The target is stage V sporulation protein G from Clostridium, with the sequence: MEITNIKIIKNESILKNTNLKGFAAITIDGEFVVNGIRIIEGKRGIFLDFPSRKNKVGRYINVAFPISNEARKKIEDAVMKVYNDKKE

The starting design is an 84-residue minibinder, with the sequence: GPIEPGLSEPQAMQRAFRIATRIIMRAGPSREPFRRMIRRELKRPYSEKTKRALRRFLKLSPKEFRKFKKLAPKLAELLEMPPQ

In silico complex, binder last:
């Protein structure tokens, strides 16, 4: 599994003083896009929150997310590198 | 998988960004028409978390508004909004 593209928008240039630090989209293996990833500042640092939707009973469930620790770390490391390198 | 509670603060903020981005893409260049459309949107039955987040967009300074407007096409893409 290879992260072949990353797009990031930092929220701080729009709304200050929020724990939602930005948005990310990733492309996997040049073939599959995951939009709507949230970049969140928590008590233990910044983390990624993957897309969710409201189900029929009114609860939010994640609909696209890494299922292995290796995949999660690969995505997180790649996104955070771009996030930390991005000005503005 | 784990059962998620209701809308979290970051999820509500993302929803507010989606709403505000749709509005600014339609509102033209001026801040006041955008603010009027946000005020109209706040009359809809959104959760209080979403309304709080959306009210932040009424408080954008002119500089923040211009940055938001410039970023709006990219935001629309990243927030899973339909293509135009």
């Amino acid at each position: 599994m290879e992260i072949t593209n990353i797009k990031i928008i930092k929220n701080e240039s729009i709304l200050k003083n929020t724990n939602l630090k930005g948005f990310a989209a990733i492309t996997i293996d040049g073939e599959f896009v995951v939009n709507g990833i949230r970049i969140i500042e928590g008590k233990r640092g910044i983390f990624l929150d993957f897309p969710s939707r409201k189900n029929k009973v009114g609860r939010y469930i994640n609909v696209a997310f890494p299922i292995s620790n290796e995949a999660r770390k690969k995505i997180e490391d790649a996104v955070m590198k771009v996030y930390n390198d991005k000005k503005e | 998988g784990p059962i998620e509670p209701g809308l979290s603060e970051p999820q509500a903020m993302q929803r507010a960004f989606r709403i505000a981005t749709r509005i600014i893409m339609r509102a033209g260049p001026s801040r006041e028409p955008f603010r009027r459309m946000i005020r109209r949107e706040l009359k809809r039955p959104y959760s209080e978390k979403t309304k709080r987040a959306l009210r932040r967009f009424l408080k954008l300074s002119p500089k923040e508004f211009r940055k938001f407007k410039k970023l709006a096409p990219k935001l629309a893409e990243l927030l899973e909004m339909p293509p135009q």

The site combines a strand surface, which includes target Lys7, Ile9, Phe23 and Arg38, with a helix and loop bearing Ile14 and Leu15. From helix 1 of the binder, Phe17 lies against target Asn11, Ile14, Leu15 and Phe23, while binder Gln11 and Gln14 hydrogen-bond to target Ser52 and Arg38, respectively. Helix 3 meets target Leu15, and helix 4 runs from target Ile14 across the strands. All structures and outcomes here are predicted rather than measured, and real binding may differ. Each mutant is compared with the reference, the best design up to that point.

The change E80L leaves the prediction about level with the starting design. Binder Glu80 sits in a loop and only grazes target Asn35, and the leucine finds no stable partner, although the neighbouring binder Met81 gains a backbone hydrogen bond to Asn35. A hydrophobic side chain seems to have little to bury here.

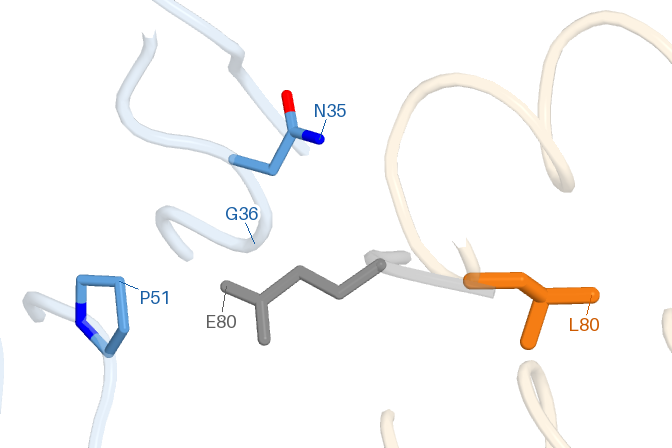
Binder change E80L, with the old side chain in gray, the new one in orange, and target Asn35, Gly36 and Pro51 in blue. The close-ups each come from a single predicted structure, whose polar contacts are dashed; the text counts only contacts that most of the models share.

With E4I, the mutant comes out neither ahead nor behind. Glu4, in the binder's N-terminal loop, has marginal contact with target Tyr60, and isoleucine makes no lasting contact at all. Binder Gln11 now rests against Tyr60, without evident benefit.

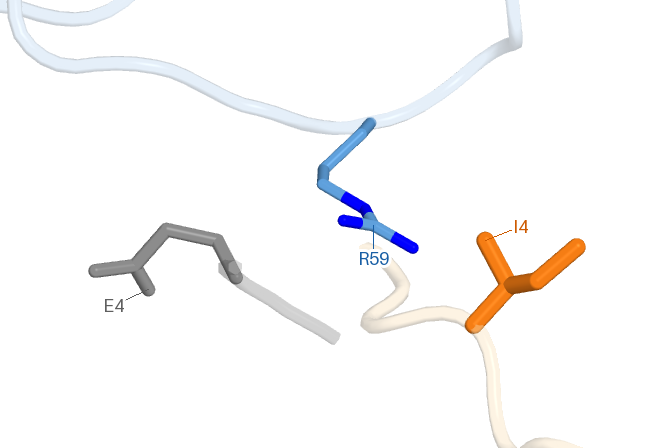
Binder change E4I near target Arg59, with the old binder superimposed on the new pose.

The double mutant L7V and L75H comes out behind in the prediction. In the binder's loop, the shorter Val7 scarcely reaches target Tyr60, against which leucine rested. In helix 4, Leu75 covers target Ile9 and Phe23, whereas the more polar histidine retains only Ile9. The pose also shifts, and binder Phe17, Arg56 and Phe57 all lose their packing against target Leu15. Poorer hydrophobic coverage is a plausible cause, but the two changes cannot be judged separately.

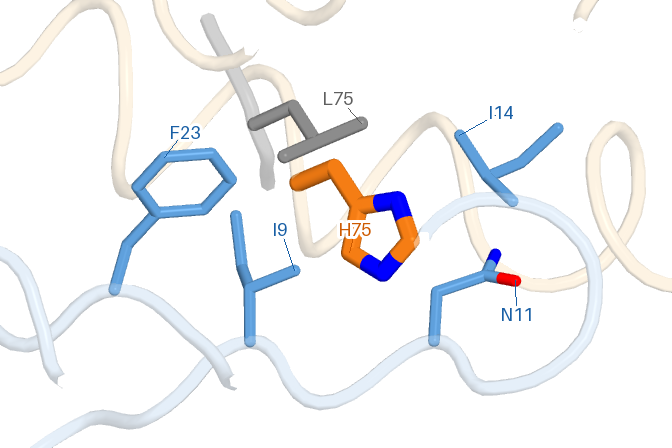
Binder change L75H beside target Ile9, Asn11, Ile14 and Phe23.

L78I comes out ahead in the prediction. Binder Leu78, in helix 4, lies across target Lys7, Ile8, Ile9, Phe23 and Ala24, and its backbone hydrogen-bonds to that of target Gly36. Isoleucine preserves all of this and also reaches target Ala25. The two side chains are isomers of similar hydrophobicity, so the gain probably reflects shape, with a branch closer to the backbone fitting the strand surface more snugly. This mutant becomes the reference.

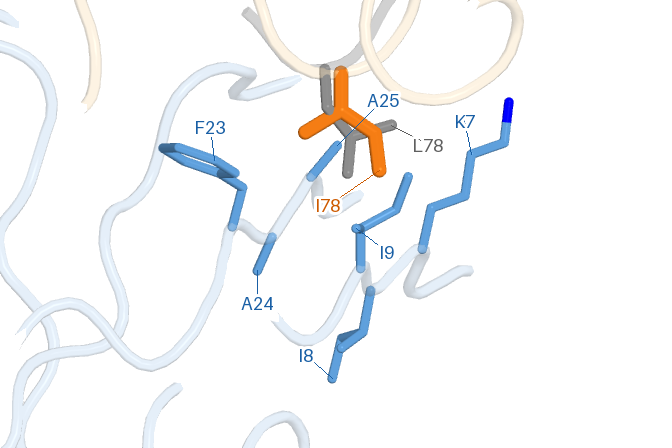
Binder change L78I among target Lys7, Ile8, Ile9, Phe23, Ala24 and Ala25.

P5E makes no appreciable difference to the prediction. This binder loop position trades a glancing contact with target Tyr60 for an equally faint one with target Lys54. Glutamate could in principle pair with the lysine, but no salt bridge appears, and Pro5 is retained.

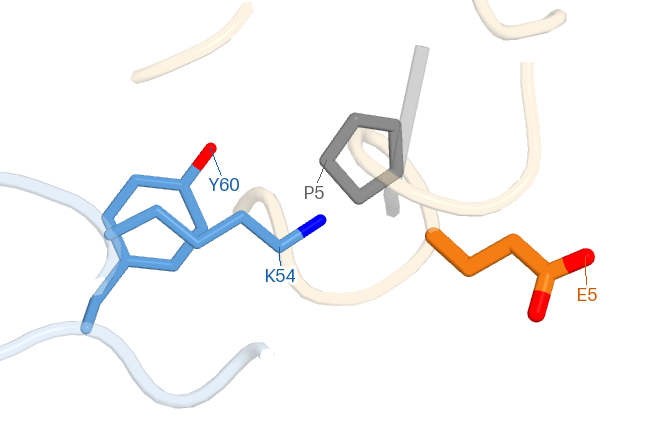
Binder change P5E with target Lys54 and Tyr60.

The E64D mutant is on a par with the reference. Binder Glu64, in helix 4, only brushes target Ile14 and Lys16, whereas the shorter aspartate forms a salt bridge with Lys16. Ion pairs near solvent often return little more than the cost of displacing water and ordering the side chains, which may explain why this one brings no advantage. The change is not kept.

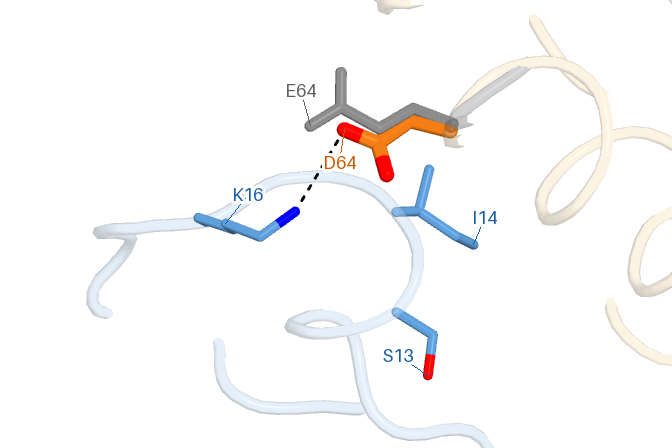
Binder change E64D beside target Ser13, Ile14 and Lys16.

Combining F17S with F57I puts the mutant far behind in the prediction. The ring of binder Phe17 spans target Asn11, Ile14, Leu15 and Phe23, while the small, polar serine hardly reaches Ile14 and Phe23. In binder helix 3, Phe57 rests on target Leu15, but isoleucine only skims Ile14. Binder Arg56 and Leu71 also lose their packing against target Leu15 and Ile14, respectively, and new contacts from helix 1 do not compensate. Removing both rings probably hollows out the hydrophobic centre of the interface, although the share of each is unknown.

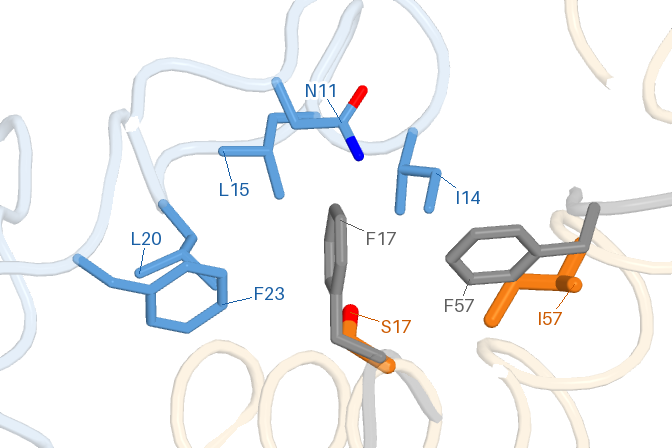
Binder changes F17S and F57I with target Asn11, Ile14, Leu15, Leu20 and Phe23.

The pair F17W and R56Y also falls far behind. Binder Trp17 touches the same target residues as phenylalanine. Tyr56, in binder helix 3, stays against target Leu15 but lacks the hydrogen bond that arginine makes to the backbone of target Lys16. Around target Ile14, binder Leu60 and Lys67 gain contact while Leu71 loses it, and binder Glu64 forms a salt bridge with Lys16. The larger ring may disturb the packing, the lost hydrogen bond may be costly, or both may contribute.

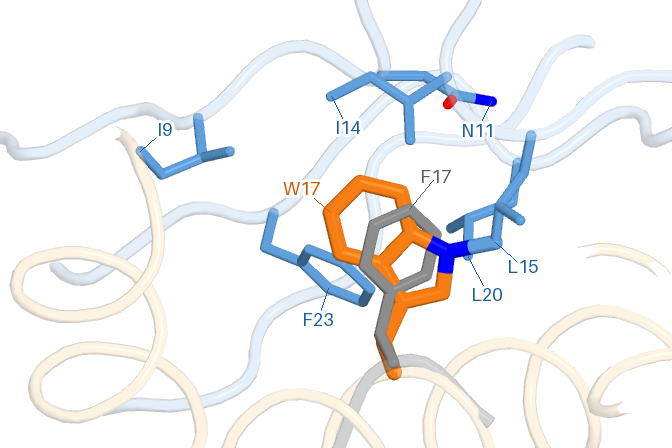
Binder change F17W among target Ile9, Asn11, Ile14, Leu15, Leu20 and Phe23.

Together, E64D and K74L come out level with the reference. Binder Asp64 again pairs with target Lys16. Lys74, in binder helix 4, contacts target Ile9 and hydrogen-bonds to the backbone of target Ile8, but it also lies near the like charge of target Lys86. Leucine gives up both the hydrogen bond and the charge, and settles against target Lys7 and Ile9. These gains and losses may roughly cancel, and the reference stands.

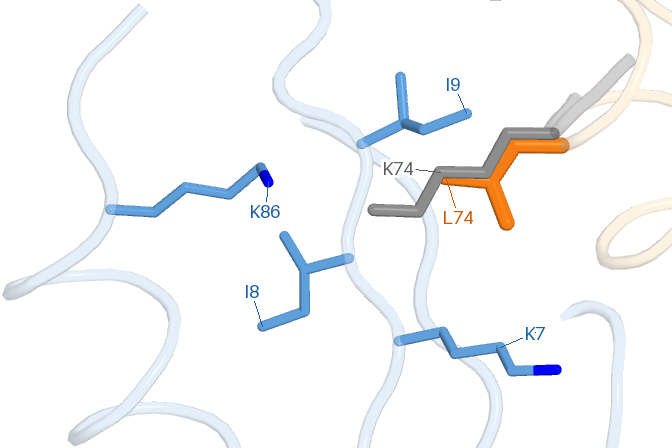
Binder change K74L with target Lys7, Ile8, Ile9 and Lys86.

When E4D accompanies K74L, the mutant comes out ahead in the prediction. Binder Leu74 again lies against target Lys7 and Ile9, with no charge to repel target Lys86. Neither glutamate nor aspartate at binder position 4 holds a steady contact, but the adjacent Pro5 gains a backbone hydrogen bond to target Lys54, while binder Gln14 loses its bond to the backbone of target Gly36. Aspartate might act through the conformation of the loop, yet neither change is tested alone, so the gain belongs to the pair. Both enter the reference alongside L78I.

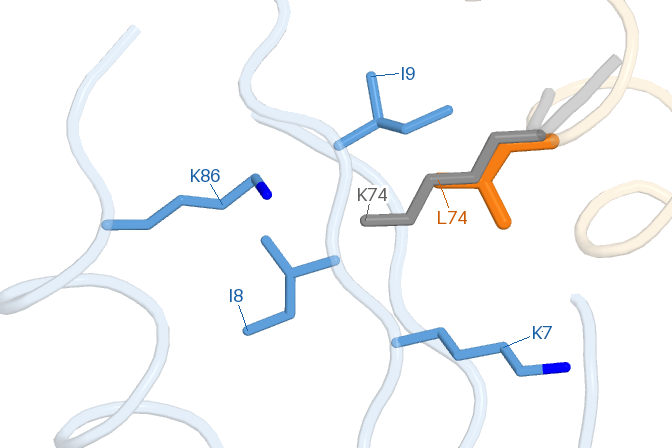
Binder change K74L in this mutant, beside target Lys7, Ile8, Ile9 and Lys86.

The prediction is essentially unmoved by M13Y. Binder Met13, in helix 1, lies against target Leu15 and Leu20. Tyrosine keeps both and extends to target Thr18, while binder Pro10 picks up target Asn19. Either side chain appears to cover the leucines adequately, and the reference keeps methionine.

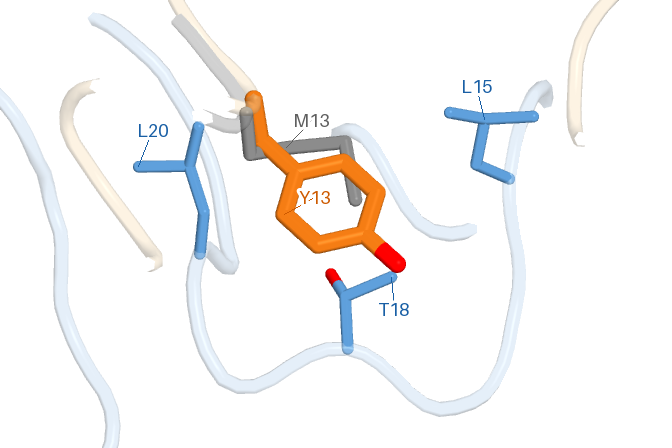
Binder change M13Y beside target Leu15, Thr18 and Leu20.

A mutant carrying F57L and I78R comes out far behind. In the reference, binder Phe57 meets target Leu15, and binder Ile78 sits on target Lys7, Ile9, Phe23, Ala24 and Ala25. The mutant cannot be placed reliably on the target, so its contacts are unknown. A long, positively charged arginine would be expected to suit this largely nonpolar patch beside a lysine poorly, although loss of the ring at position 57 may also matter.

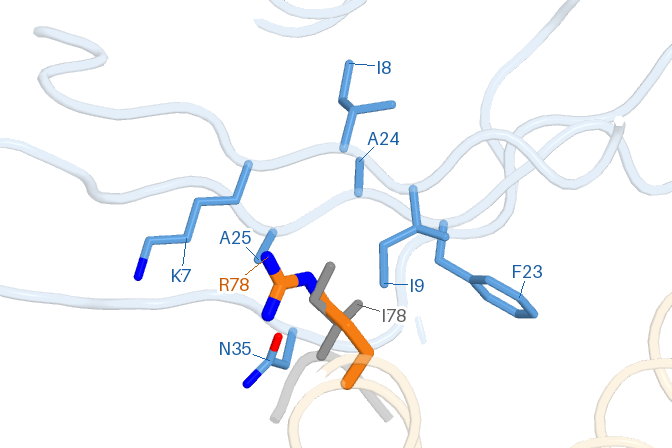
Binder change I78R with target Lys7, Ile8, Ile9, Phe23, Ala24, Ala25 and Asn35.

F68I together with L79V leaves the design far behind in the prediction. Both binder positions are in helix 4 and both keep their partners, with residue 68 on target Ile14 and residue 79 on target Phe23. Nearby, binder Ile78 loses target Ala24, and binder Glu77 gains a backbone hydrogen bond to target Asn35. These contacts do not explain so large a drop. One possibility is that the smaller, beta-branched side chains fill the space less well or support the helix less effectively.

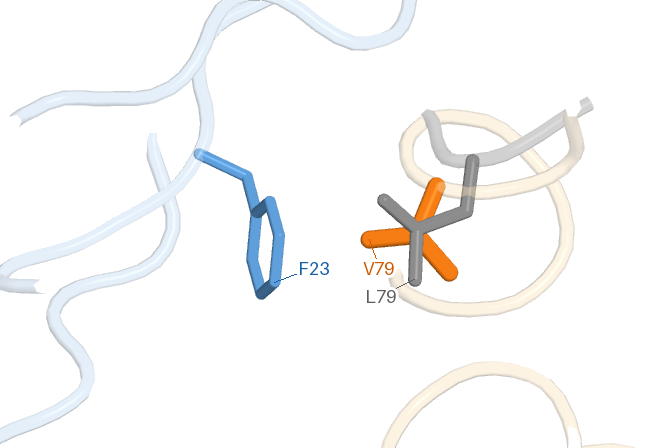
Binder change L79V beside target Phe23.

On its own, F17N lands far behind the reference. Binder Phe17 bridges target Asn11, Ile14, Leu15 and Phe23, and with asparagine in its place the prediction yields no dependable arrangement of the complex. Here the effect can be assigned to a single position. A small amide probably cannot replace the broad nonpolar face that the ring presents to the target.

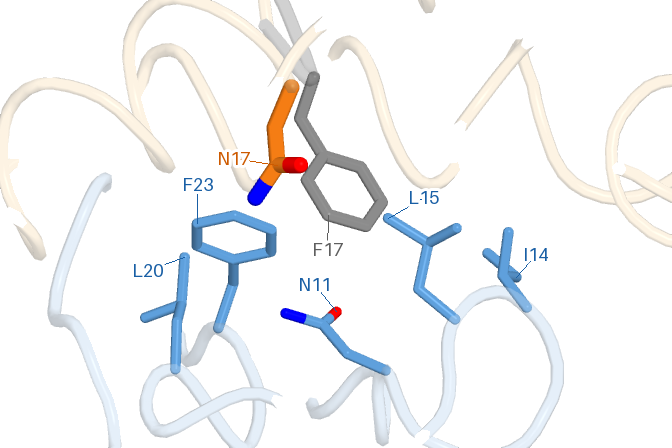
Binder change F17N, superimposed on the earlier design's pose, with target Asn11, Ile14, Leu15, Leu20 and Phe23.

For E64V, the predicted result is much the same as the reference. Valine at binder position 64 turns a marginal contact with target Ile14 into fuller packing, while binder Pro5 loses its backbone hydrogen bond to target Lys54. Since glutamate, aspartate and valine fare alike, this position appears tolerant, and Glu64 stays.

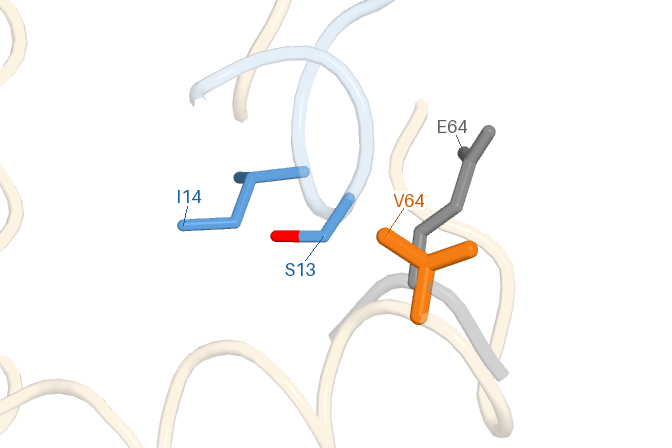
Binder change E64V beside target Ser13 and Ile14.

With I78H and E80T, the mutant comes out far behind in the prediction. Binder His78 still touches target Lys7 and Ile9, but it loses Phe23, Ala24 and Ala25 along with the backbone hydrogen bond to target Gly36. Binder Thr80 hydrogen-bonds to target Asn35, against which Glu80 rests in the reference. Farther away, binder Met13, Arg56 and Phe57 lose their packing against target Leu15, and Phe57 meets Ile14 instead. The lost contacts suggest that a flat, polar ring fits position 78 poorly, although a contribution from threonine cannot be excluded.

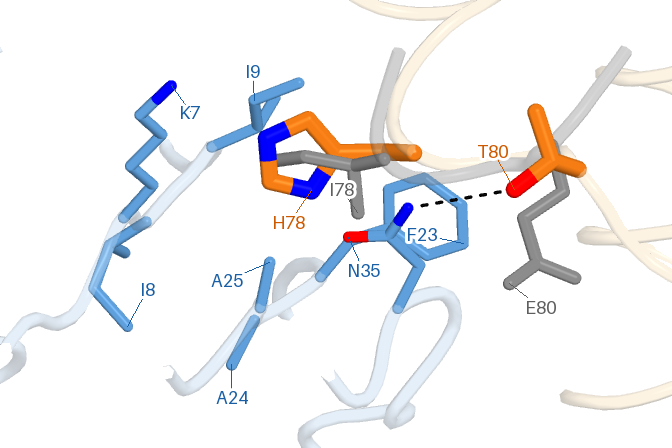
Binder changes I78H and E80T with target Lys7, Ile8, Ile9, Phe23, Ala24, Ala25 and Asn35.

E80G moves the design ahead in the prediction. Where binder Glu80 leans on target Asn35, glycine makes only slight contact, and binder Leu74 also loses touch with target Lys7. The contacts therefore do not account for the gain. Glycine may let the loop after helix 4 adopt a more favourable backbone conformation, which would be consistent with the earlier lack of benefit from leucine. The change is carried into the reference.

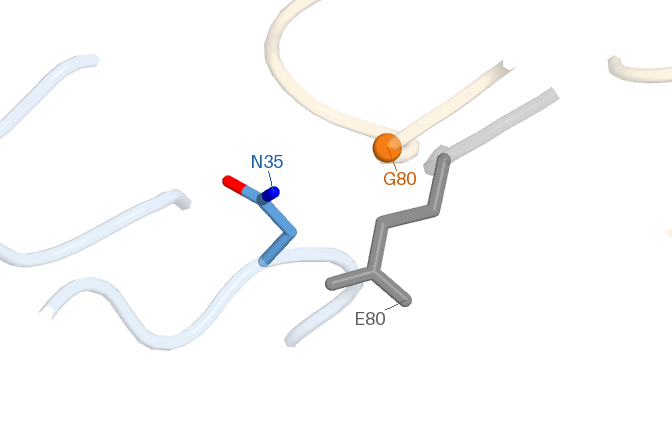
Binder change E80G beside target Asn35.

P5T comes out about even with the reference. Binder Thr5 preserves the backbone hydrogen bond that proline makes to target Lys54 and adds a side-chain bond to the same residue. Competition from water or a loss of loop rigidity may offset the addition, and the change is not adopted.

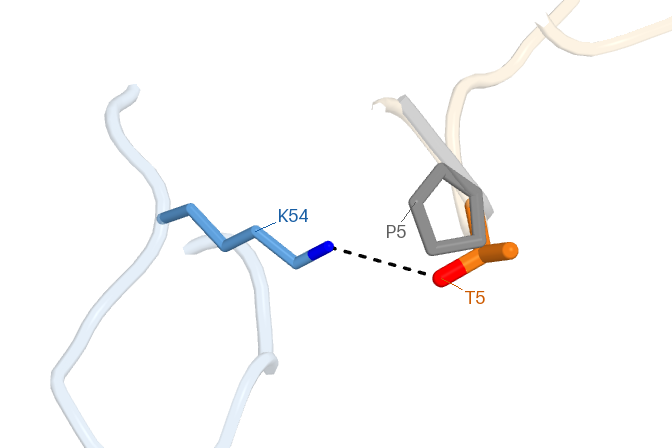
Binder change P5T beside target Lys54.

The best design of the series carries E4D, K74L, L78I and E80G. It comes out far ahead of the starting design in the prediction, and its interface is modelled with confidence. Its sequence is: GPIDPGLSEPQAMQRAFRIATRIIMRAGPSREPFRRMIRRELKRPYSEKTKRALRRFLKLSPKEFRKFKKLAPLLAEILGMPPQ

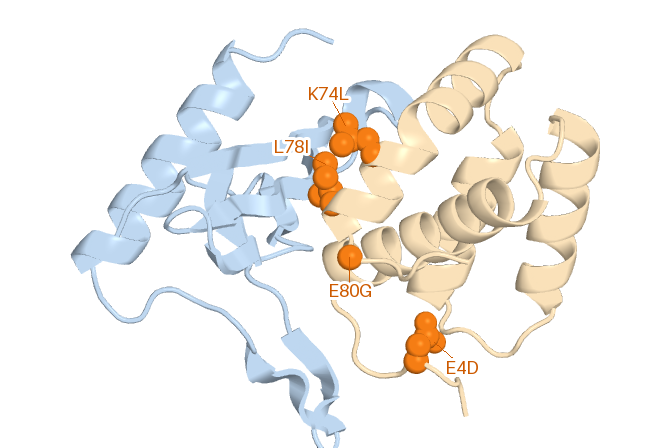
The whole final complex, with the target in pale blue, the binder in pale orange, and the side chains that differ from the start as orange spheres.

Against this target, the predictions favour closely fitted hydrophobic side chains on two adjoining patches. Around target Ile14, Leu15 and Phe23, they prefer phenylalanine at binder position 17, supported by binder Phe57, Phe68 and Leu71 and by methionine or tyrosine at position 13. On the strand surface formed by target Ile9, Phe23, Ala24 and Ala25, they prefer isoleucine to leucine at binder position 78, and the best design surrounds it with leucines at 74, 75 and 79. That design also retains polar links from binder Gln11 to target Ser52, from binder Gln14 to target Arg38 and from binder Glu77 to target Lys7, while binder Arg56 and the Ile78 backbone bond to the target backbone at Lys16 and Gly36, respectively. In the binder's loops, glycine is favoured at 80, as is aspartate at 4 when paired with Leu74.

The predictions argue most directly against a small polar residue at binder position 17. With less certainty about individual causes, they also disfavour combinations that put tryptophan at 17 and tyrosine at 56, introduce polar or charged groups at 75 or 78, or shrink the hydrophobic side chains at 7, 57, 68 and 79. Extra peripheral contacts from binder positions 5, 13 and 64 bring no clear advantage, so predicted binding appears to depend more on the fit of the hydrophobic centre than on additions at its rim.